The target is a bacterial HEPN domain-containing protein.

Target sequence: MKDETPAWLSYADENLDVAELSLANNHLNACLHNAQQAVEKYLKALIIEYDLPFRKTHAIYVLWQELTEHGIQSGLTEEDCDLFDAVYMPSRYPLFSVLPDAMPDRETCEKCVRIARRVGDSAKSALKDKADEVGNNL

Starting antibody Fv, numbered sequentially along each chain: VH: QVQLQQPGAELVKPGASVKVSCKASGYTFTSAYAYWVKQRPGQGLEWIGRIDPEDGYINYNQKFKGKATLTVDKSSSTAYMQLSSLTSEDSAVYYCAIEGIYTLRHIAYWGQGTSVTVSS VL: DIVMTQSQKFMSTSVGDRVSVTCKASQNINNYLAWYQQKPGQSPKALIYSASNRASGVPDRFTGSGSGTDFTLTISNVQSEDLAEYFCQQDYTGEVTFGAGTKLELK

In silico complex, binder last:
């Protein structure tokens, strides 16, 4: 595993833990922010470990597309990417709450946390398989 | 309170299939992962898989791919595990269980278990 | 697969003792470790999650500690109802694995 990959995983894990704690305490905007950040960092860990083009982006879809084009499983569907890229926007625009469907409800946050967990699971599994491959070739 | 109701026992023949039910109550069914765990007599616990009841996404233990099939029925709040091509190695207690919706990766509640006996 | 090793299959103790059940992971799992108690004829019961957090209704005499690869469940002031089997479990990579268990017996 490359030197910087454990750091990306560690930061992603922290974001996921905070998302779970935020959900438990009904801080839905914070939950969504941290779930999105966890997903972004898990995907970037994969991008770095597989030597893919590293992009300065927060767009989950862009990162997902890069991985998918190279056959790397992320645990995301295209619909999941759209969810993360769209639904957390209300926290950047508080007055957008005039449109109630722009605010996350608890069920949406629960789904985002579950998806972020399986992205983390998928990333860690893929990185383990890659490390085993390298070790076997030595 | 959270309850996961499973049948107590199933007696089946080698080569057949069995579908074990797990009826959930006392929480919102779609908000927590459902887990299935195998325990052979005198042996430890072996994870079979988990299913997200919201969208049906499944994470299987690779050893059980092709052996176990996990499904849910949201309308009845029931999780199912089907075991196919049964052999004596499949004789065990099978637990359904749930993880907390926002907790840190532990199986919070367990069913009573279903004893599956495969005998000729 | 992440292998979870509980090196002691059996431990003998007396009521009032302090015992420590150990669990070692084959790789770093951060704090993604849980402990379960199973009494004969019963389903497992959650004791500890995230290495050190007690599950609801678990007495204060149960404490979890450790991170990374080395984890410990400590039972202080052992009671007769604590005679059970204890399993550790990890869920760091999405493939869940359990330790083989440690059976606590009355001496």
């Amino acid at each position: 595993m490359k030197d910087e990959t454990p750091a990306w995983l560690s930061y992603a894990d922290e974001n996921l833990d905070v998302a779970e704690l935020s959900l438990a305490n009904n801080h839905l905007n914070a939950c969504l922010h941290n779930a999105q950040q966890a997903v972004e960092k898990y995907l970037k860990a994969l991008i770095i470990e597989y030597d893919l083009p590293f992009r300065k982006t927060h767009a989950i879809y862009v990162l997902w597309q890069e991985l998918t084009e190279h056959g790397i499983q992320s645990g995301l569907t295209e619909e999941d990417c759209d969810l993360f890229d769209a639904v957390y926007m209300p926290s950047r625009y508080p007055l957008f709450s005039v449109l109630p469907d722009a605010m996350p409800d608890r069920e949406t946050c629960e789904k985002c946390v579950r998806i972020a967990r399986r992205v983390g699971d998928s990333a860690k599994s893929a990185l383990k398989d890659k490390a085993d491959e390298v070790g076997n070739n030595l | 309170q959270v309850q996961l109701q499973q049948p107590g026992a199933e007696l089946v023949k080698p080569g057949a299939s069995v579908k074990v039910s797990c009826k959930a109550s006392g929480y919102t069914f779609t908000s927590a992962y459902a887990y299935w765990v195998k325990q052979r007599p005198g042996q430890g616990l072996e994870w079979i898989g988990r299913i997200d009841p919201e969208d049906g996404y499944i994470n299987y233990n690779q050893k059980f791919k092709g052996k176990a099939t996990l499904t849910v029925d949201k309308s009845s709040s029931t999780a199912y595990m089907q075991l196919s091509s049964l052999t004596s190695e499949d004789s065990a207690v099978y637990y359904c269980a749930i993880e907390g919706i926002y907790t840190l990766r532990h199986i919070a509640y367990w069913g009573q278990g279903t004893s599956v006996t495969v005998s000729s | 697969d992440i292998v979870m090793t509980q090196s002691q299959k059996f431990m003998s103790t007396s009521v009032g003792d302090r015992v420590s059940v150990t669990c070692k992971a084959s790789q770093n799992i951060n704090n993604y470790l849980a402990w379960y108690q199973q009494k004969p004829g019963q389903s497992p019961k959650a004791l500890i999650y995230s290495a050190s957090n007690r599950a609801s209704g678990v007495p204060d005499r149960f404490t979890g500690s450790g991170s990374g690869t080395d984890f410990t469940l400590t039972i202080s002031n052992v009671q007769s109802e604590d005679l059970a089997e204890y399993f550790c479990q990890q869920d760091y990579t999405g493939e869940v694995t359990f330790g083989a268990g440690t059976k606590l017996e009355l001496k």

All structures and changes in binding described here are computed predictions, unconfirmed by measurement.

## Design 1: heavy-chain R50S/Y102E

In the starting baseline, heavy-chain R50 forms a salt bridge with target D121 and lies near the like-charged R117. Heavy-chain Y102, in CDR-H3, rests against target L23 and A24. With R50S/Y102E, computed binding goes down sharply, and no reliable complex emerges. Losing the bridge or putting a charge beside nonpolar side chains could each be responsible.

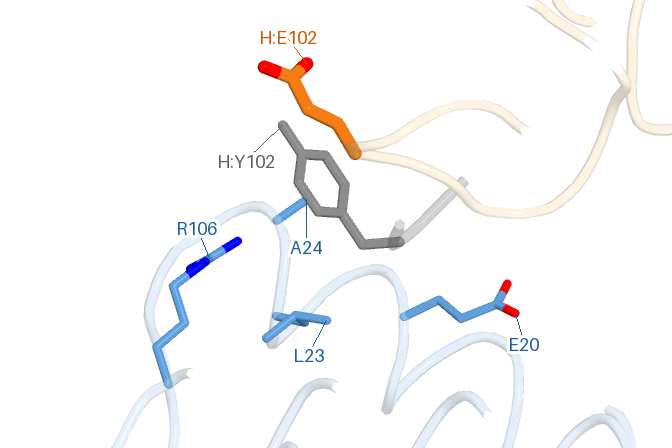
Heavy-chain Y102E, with the old side chain gray, the new one orange, and target E20, L23, A24 and R106 blue. Each close-up shows one of several predicted models, with close polar atoms joined by dashes; the text counts only contacts that most of the models share.

## Design 2: light-chain Y32A

Light-chain Y32, in CDR-L1, lies against target D13 and hydrogen-bonds to D17. Y32A comes out far behind in the prediction, leaving the antibody's placement uncertain. Alanine has neither the ring nor the hydroxyl, which suggests that this acidic patch needs one or both.

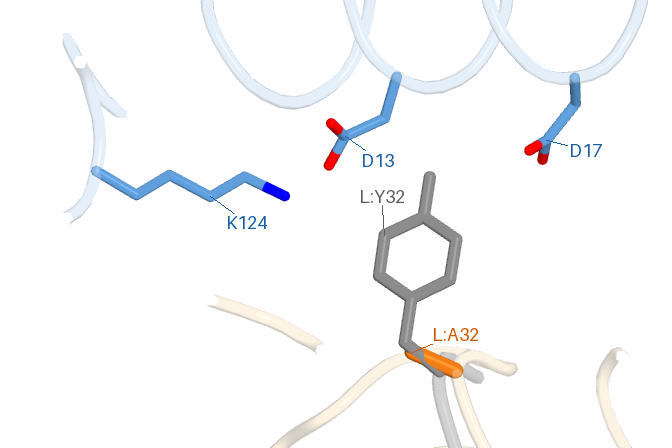
Light-chain Y32A with target D13, D17 and K124.

## Design 3: heavy-chain D55N/Y102S

Heavy-chain D55, in CDR-H2, pairs with target R118, while heavy-chain Y102 covers target L23 and A24. The predicted effect of D55N/Y102S is strongly negative. There is no dependable structure to inspect, but asparagine cannot keep the salt bridge and serine offers little packing surface. Either loss may matter.

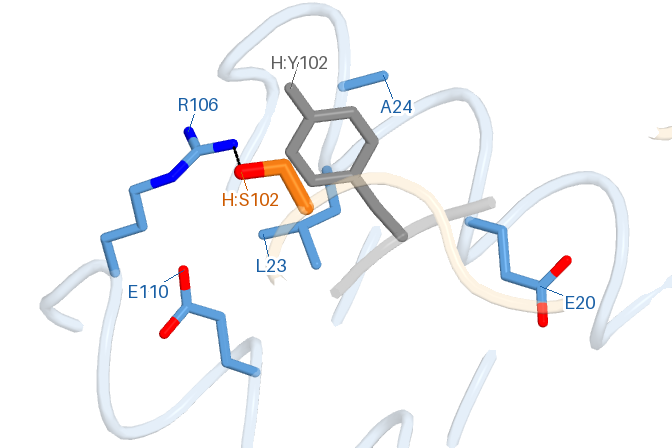
Heavy-chain Y102S with target E20, L23, A24, R106 and E110.

## Design 4: heavy-chain T103S, light-chain D91W

Heavy-chain T103 grazes target E20. Light-chain D91, in CDR-L3, forms a salt bridge with target R117 but sits near the acidic D121. Together, T103S and D91W come out ahead in the prediction, and both enter the baseline.

The serine has no lasting target contact, and the tryptophan only brushes target R117. Elsewhere, heavy-chain E54 gains a salt bridge to target K111, and heavy-chain D55 approaches the like-charged target D80. The new bridge or reduced repulsion from target D121 may help, but neither mutation can be credited alone.

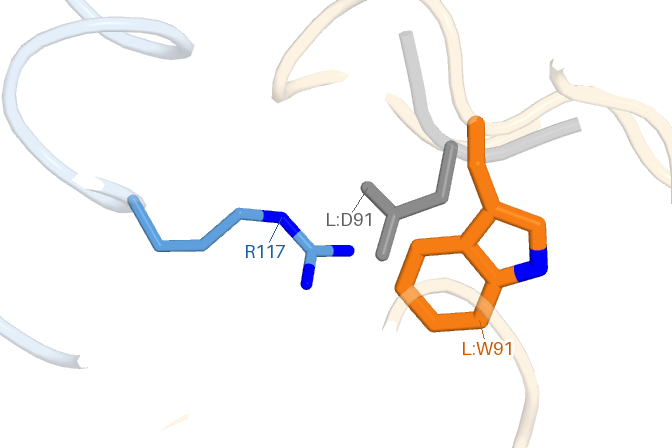
Light-chain D91W with target R117.

## Design 5: heavy-chain E54Y

Heavy-chain E54, in CDR-H2, both packs against target K111 and pairs with its charge. With E54Y, computed binding goes down. Tyrosine keeps the packing, and light-chain W91 settles against target R117, but these contacts apparently do not make up for the missing salt bridge.

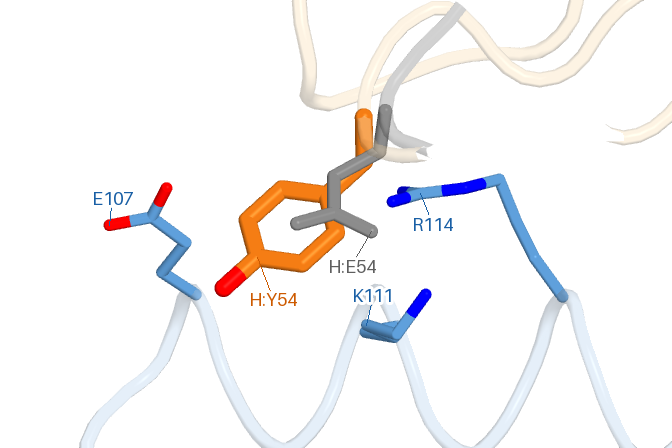
Heavy-chain E54Y with target E107, K111 and R114.

## Design 6: heavy-chain G100R, light-chain N31K

Neither heavy-chain G100, in CDR-H3, nor light-chain N31, in CDR-L1, touches the target consistently. The predicted effect of G100R with N31K is positive, and this design becomes the baseline.

The lysine forms a salt bridge with target D17, while the arginine finds no stable partner on the target. Heavy-chain E54, Y102 and L104 gain packing against target R114, E20 and D17, respectively. Heavy-chain S31 and Y33 lose hydrogen bonds to target R114, and Y33 also loses packing there. A positive charge beside the acidic patch is a plausible source of the gain, although the arginine may contribute by reshaping its loop.

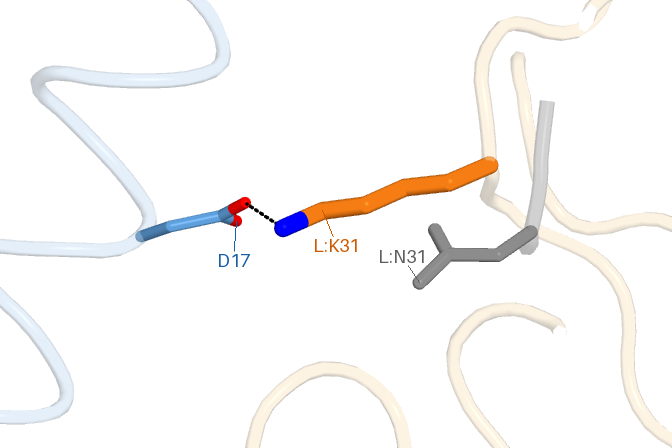
Light-chain N31K with target D17.

## Design 7: heavy-chain S31L

Heavy-chain S31, in CDR-H1, now makes only glancing contact with target R114. S31L leaves computed binding about level, so the baseline stands. Leucine reaches target E110, but a nonpolar side chain probably gains little against a charged one.

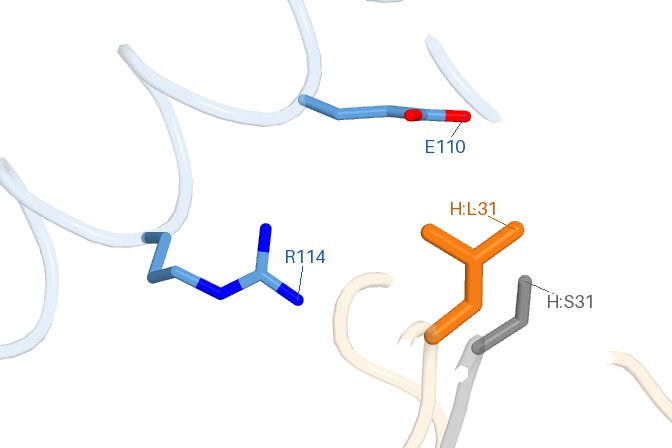
Heavy-chain S31L with target E110 and R114.

## Design 8: heavy-chain Y33D/Y102L

Heavy-chain Y33 lightly touches target R114 and R117, and heavy-chain Y102 lies across target E20, L23 and A24. Y33D/Y102L comes out far behind in the prediction, with no trustworthy binding geometry. Aspartate might seem suited to the two arginines, but any attraction is apparently outweighed, perhaps by the loss of one or both aromatic rings.

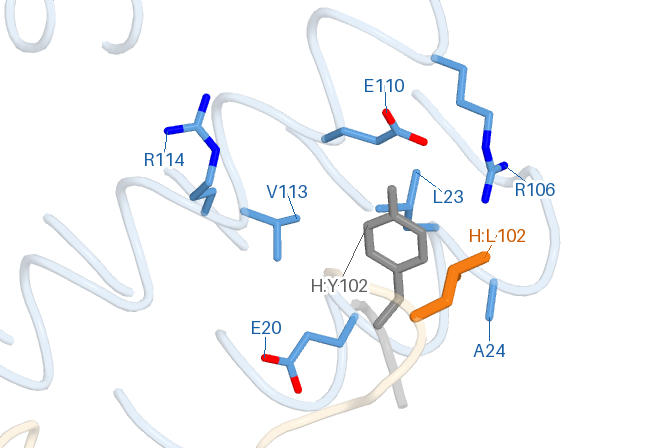
Heavy-chain Y102L with target residues including E20, L23 and A24.

## Design 9: heavy-chain Y35E, light-chain Y92R

Heavy-chain Y35 just reaches target R117. Light-chain Y92 packs against target K124 and hydrogen-bonds to it through the backbone. Combining Y35E with Y92R sends computed binding steeply down, and the complex cannot be modelled reliably. The arginine may repel target K124, or the glutamate may be poorly tolerated at a position that is usually partly buried in antibodies.

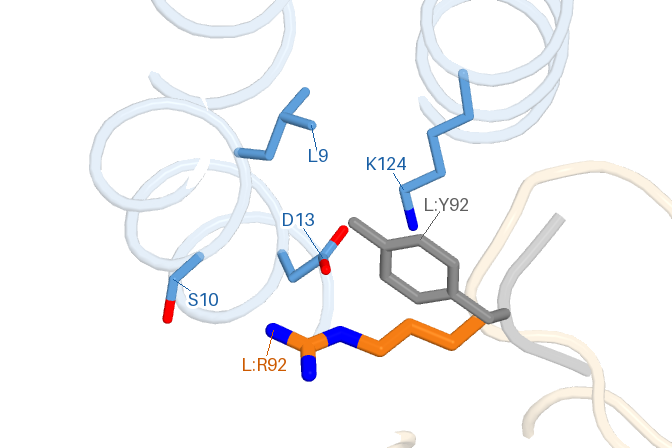
Light-chain Y92R with target L9, S10, D13 and K124.

## Design 10: heavy-chain Y102F, light-chain T93H

Heavy-chain Y102 contacts target E20, L23 and A24, while light-chain T93 skims target D121 and K124. The predicted effect of Y102F with T93H is strongly negative, and no clear binding arrangement results. Phenylalanine keeps the ring, so the cause may be the missing hydroxyl, the bulkier histidine, or both.

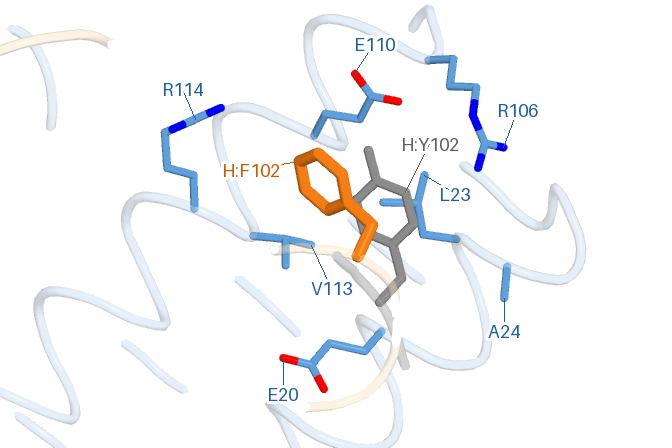
Heavy-chain Y102F with target residues including E20, L23, A24 and R106.

## Design 11: heavy-chain Y102F, light-chain Y92E

Heavy-chain Y102F again alters the residue over target E20, L23 and A24, while light-chain Y92E replaces the ring beside target K124. The design falls far behind in the prediction and yields no reliable complex. Glutamate could in principle pair with the lysine, yet it does not rescue the design. The shared Y102F is a suspect in both this design and the previous one, though neither isolates it.

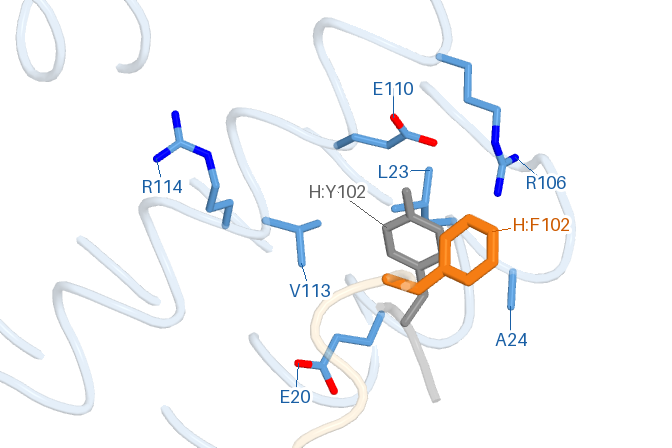
Heavy-chain Y102F with target E20, L23, A24, R106, E110, V113 and R114.

## Design 12: heavy-chain S31T/L104F

Heavy-chain S31 grazes target R114. Heavy-chain L104, in CDR-H3, fits against target D17, E20 and L21 and makes a backbone hydrogen bond to E20. With S31T/L104F, computed binding goes down by a wide margin.

The threonine brushes target E110 and R114. The phenylalanine still meets target E20 and L21 but loses the D17 contact and the hydrogen bond. Heavy-chain Y102 also loses its packing against target E20, while heavy-chain R105 gains some against target L16. The larger ring probably unseats the loop, although a cost from S31T cannot be excluded.

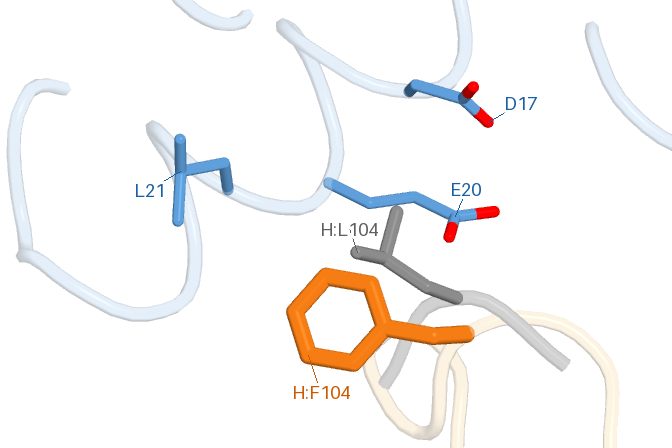
Heavy-chain L104F with target D17, E20 and L21.

## Design 13: heavy-chain Y102I

Here heavy-chain Y102, which spans target E20, L23 and A24, is mutated alone. The predicted effect of Y102I is large and negative.

Isoleucine retains only target A24, and heavy-chain L104 loses its packing against target D17 and its hydrogen bond to E20. New contacts do not compensate: heavy-chain Y33 hydrogen-bonds to the target R114 backbone, heavy-chain I101 meets target V113, and heavy-chain R105 pairs with target E20. The tyrosine seems both to cover this helix and to help seat the neighbouring loop residues.

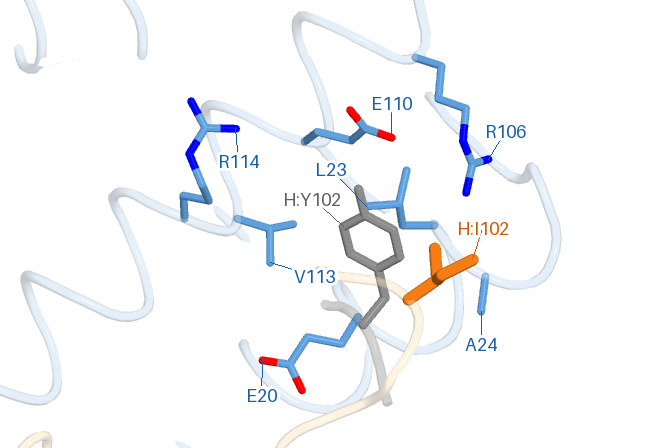
Heavy-chain Y102I with target residues including E20, L23, A24 and V113.

## Design 14: light-chain W91D

Light-chain W91 makes only marginal contact with target R117, and W91D restores the starting residue. Computed binding goes up, and the reversion joins the baseline.

Aspartate recovers the salt bridge to target R117, and light-chain N30 gains a hydrogen bond to target D13. These appear to outweigh the renewed proximity to the acidic target D121. The gain in design 4 may therefore have come from heavy-chain T103S, though the mutations adopted since could have changed what this position prefers.

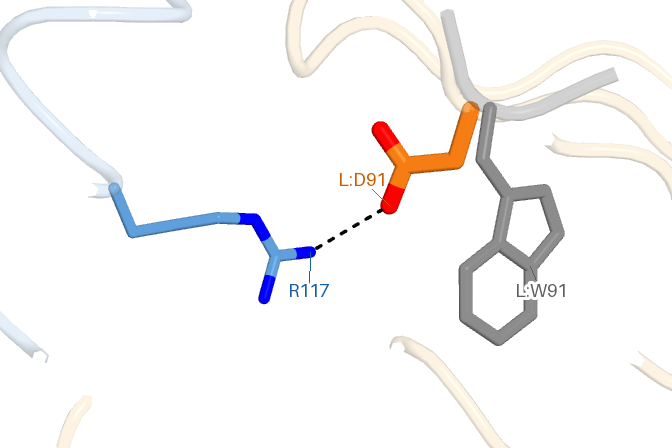
Light-chain W91D with target R117.

## Design 15: heavy-chain Y57H/L104I

Heavy-chain Y57, in CDR-H2, rests against target R118, and heavy-chain L104 against target D17, E20 and L21. Y57H/L104I comes out about even in the prediction and is not adopted. Both replacements preserve these contacts, along with the backbone hydrogen bond to target E20, while heavy-chain E99 comes near that residue's like charge. Keeping a flat ring at one site and an aliphatic side chain of equal size at the other seems sufficient.

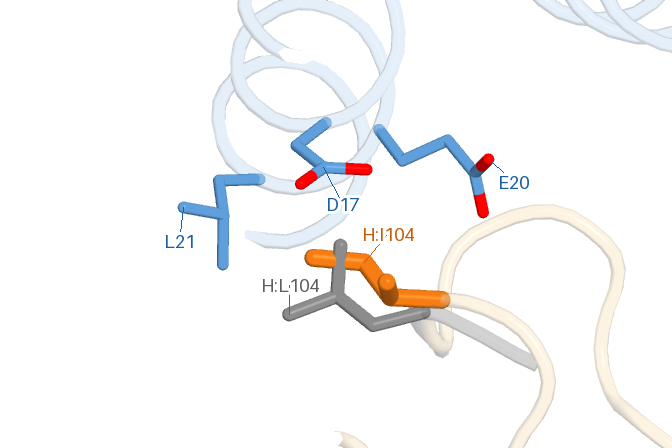
Heavy-chain L104I with target D17, E20 and L21.

## Design 16: heavy-chain Y102V, light-chain D91Y

Heavy-chain Y102 covers target E20, L23 and A24, and light-chain D91 pairs with target R117. With Y102V and D91Y, computed binding drops far below the baseline.

Valine reaches only target A24, and the new tyrosine makes no persistent target contact. Heavy-chain L104 loses its packing against target D17 and its hydrogen bond to E20, and heavy-chain S31 loses a hydrogen bond to target E110. Heavy-chain Y33 gains contacts with target R114 and R117, and heavy-chain E54 pairs with target R114. The pattern resembles design 13 with the light-chain salt bridge also removed, so both mutations may contribute.

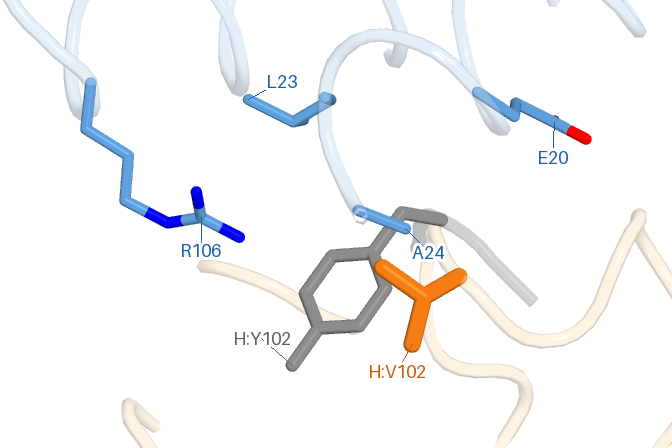
Heavy-chain Y102V with target E20, L23, A24 and R106.

## The resulting antibody

Design 14 is the best overall and comes out far ahead of the start in the prediction. It carries heavy-chain G100R/T103S and light-chain N31K.

Final sequence: VH: QVQLQQPGAELVKPGASVKVSCKASGYTFTSAYAYWVKQRPGQGLEWIGRIDPEDGYINYNQKFKGKATLTVDKSSSTAYMQLSSLTSEDSAVYYCAIERIYSLRHIAYWGQGTSVTVSS VL: DIVMTQSQKFMSTSVGDRVSVTCKASQNINKYLAWYQQKPGQSPKALIYSASNRASGVPDRFTGSGSGTDFTLTISNVQSEDLAEYFCQQDYTGEVTFGAGTKLELK

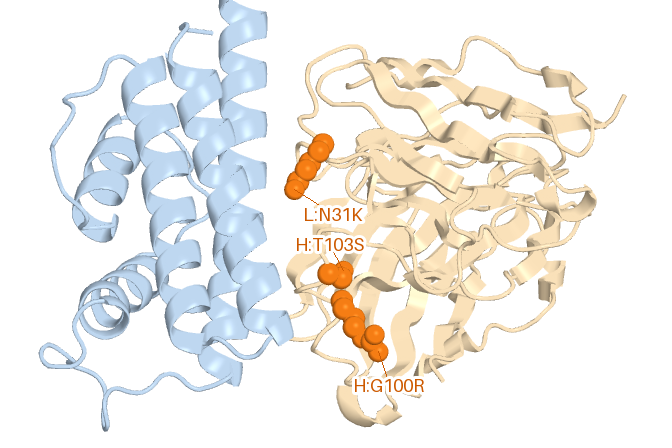
The final complex, with the target pale blue, the antibody pale orange, and side chains that differ from the start as orange spheres.

The predictions favor a binder that matches two oppositely charged helical surfaces. On the basic side, they favor acidic residues: light-chain D91 and heavy-chain E99 face target R117, and heavy-chain D52 and D55 serve target R114 and R118, although only D91 among these is tested alone. Glutamate is also preferred to tyrosine at heavy-chain 54. On the acidic side, target D13 and D17 are best served by light-chain Y32, probably helped by the positive charge of light-chain K31.

For packing, the predictions favor tyrosine at heavy-chain 102, across target E20, L23 and A24, since every design that replaces it falls far behind. Heavy-chain 104 suits leucine or isoleucine, heavy-chain 57 accepts tyrosine or histidine, and light-chain Y92 is best kept against target K124. The predictions argue against shrinking heavy-chain Y102 or light-chain Y32 and against trading salt bridges for aromatic bulk. Less directly, from paired mutations, they also discourage a ring at heavy-chain 104 and a charge at light-chain 92.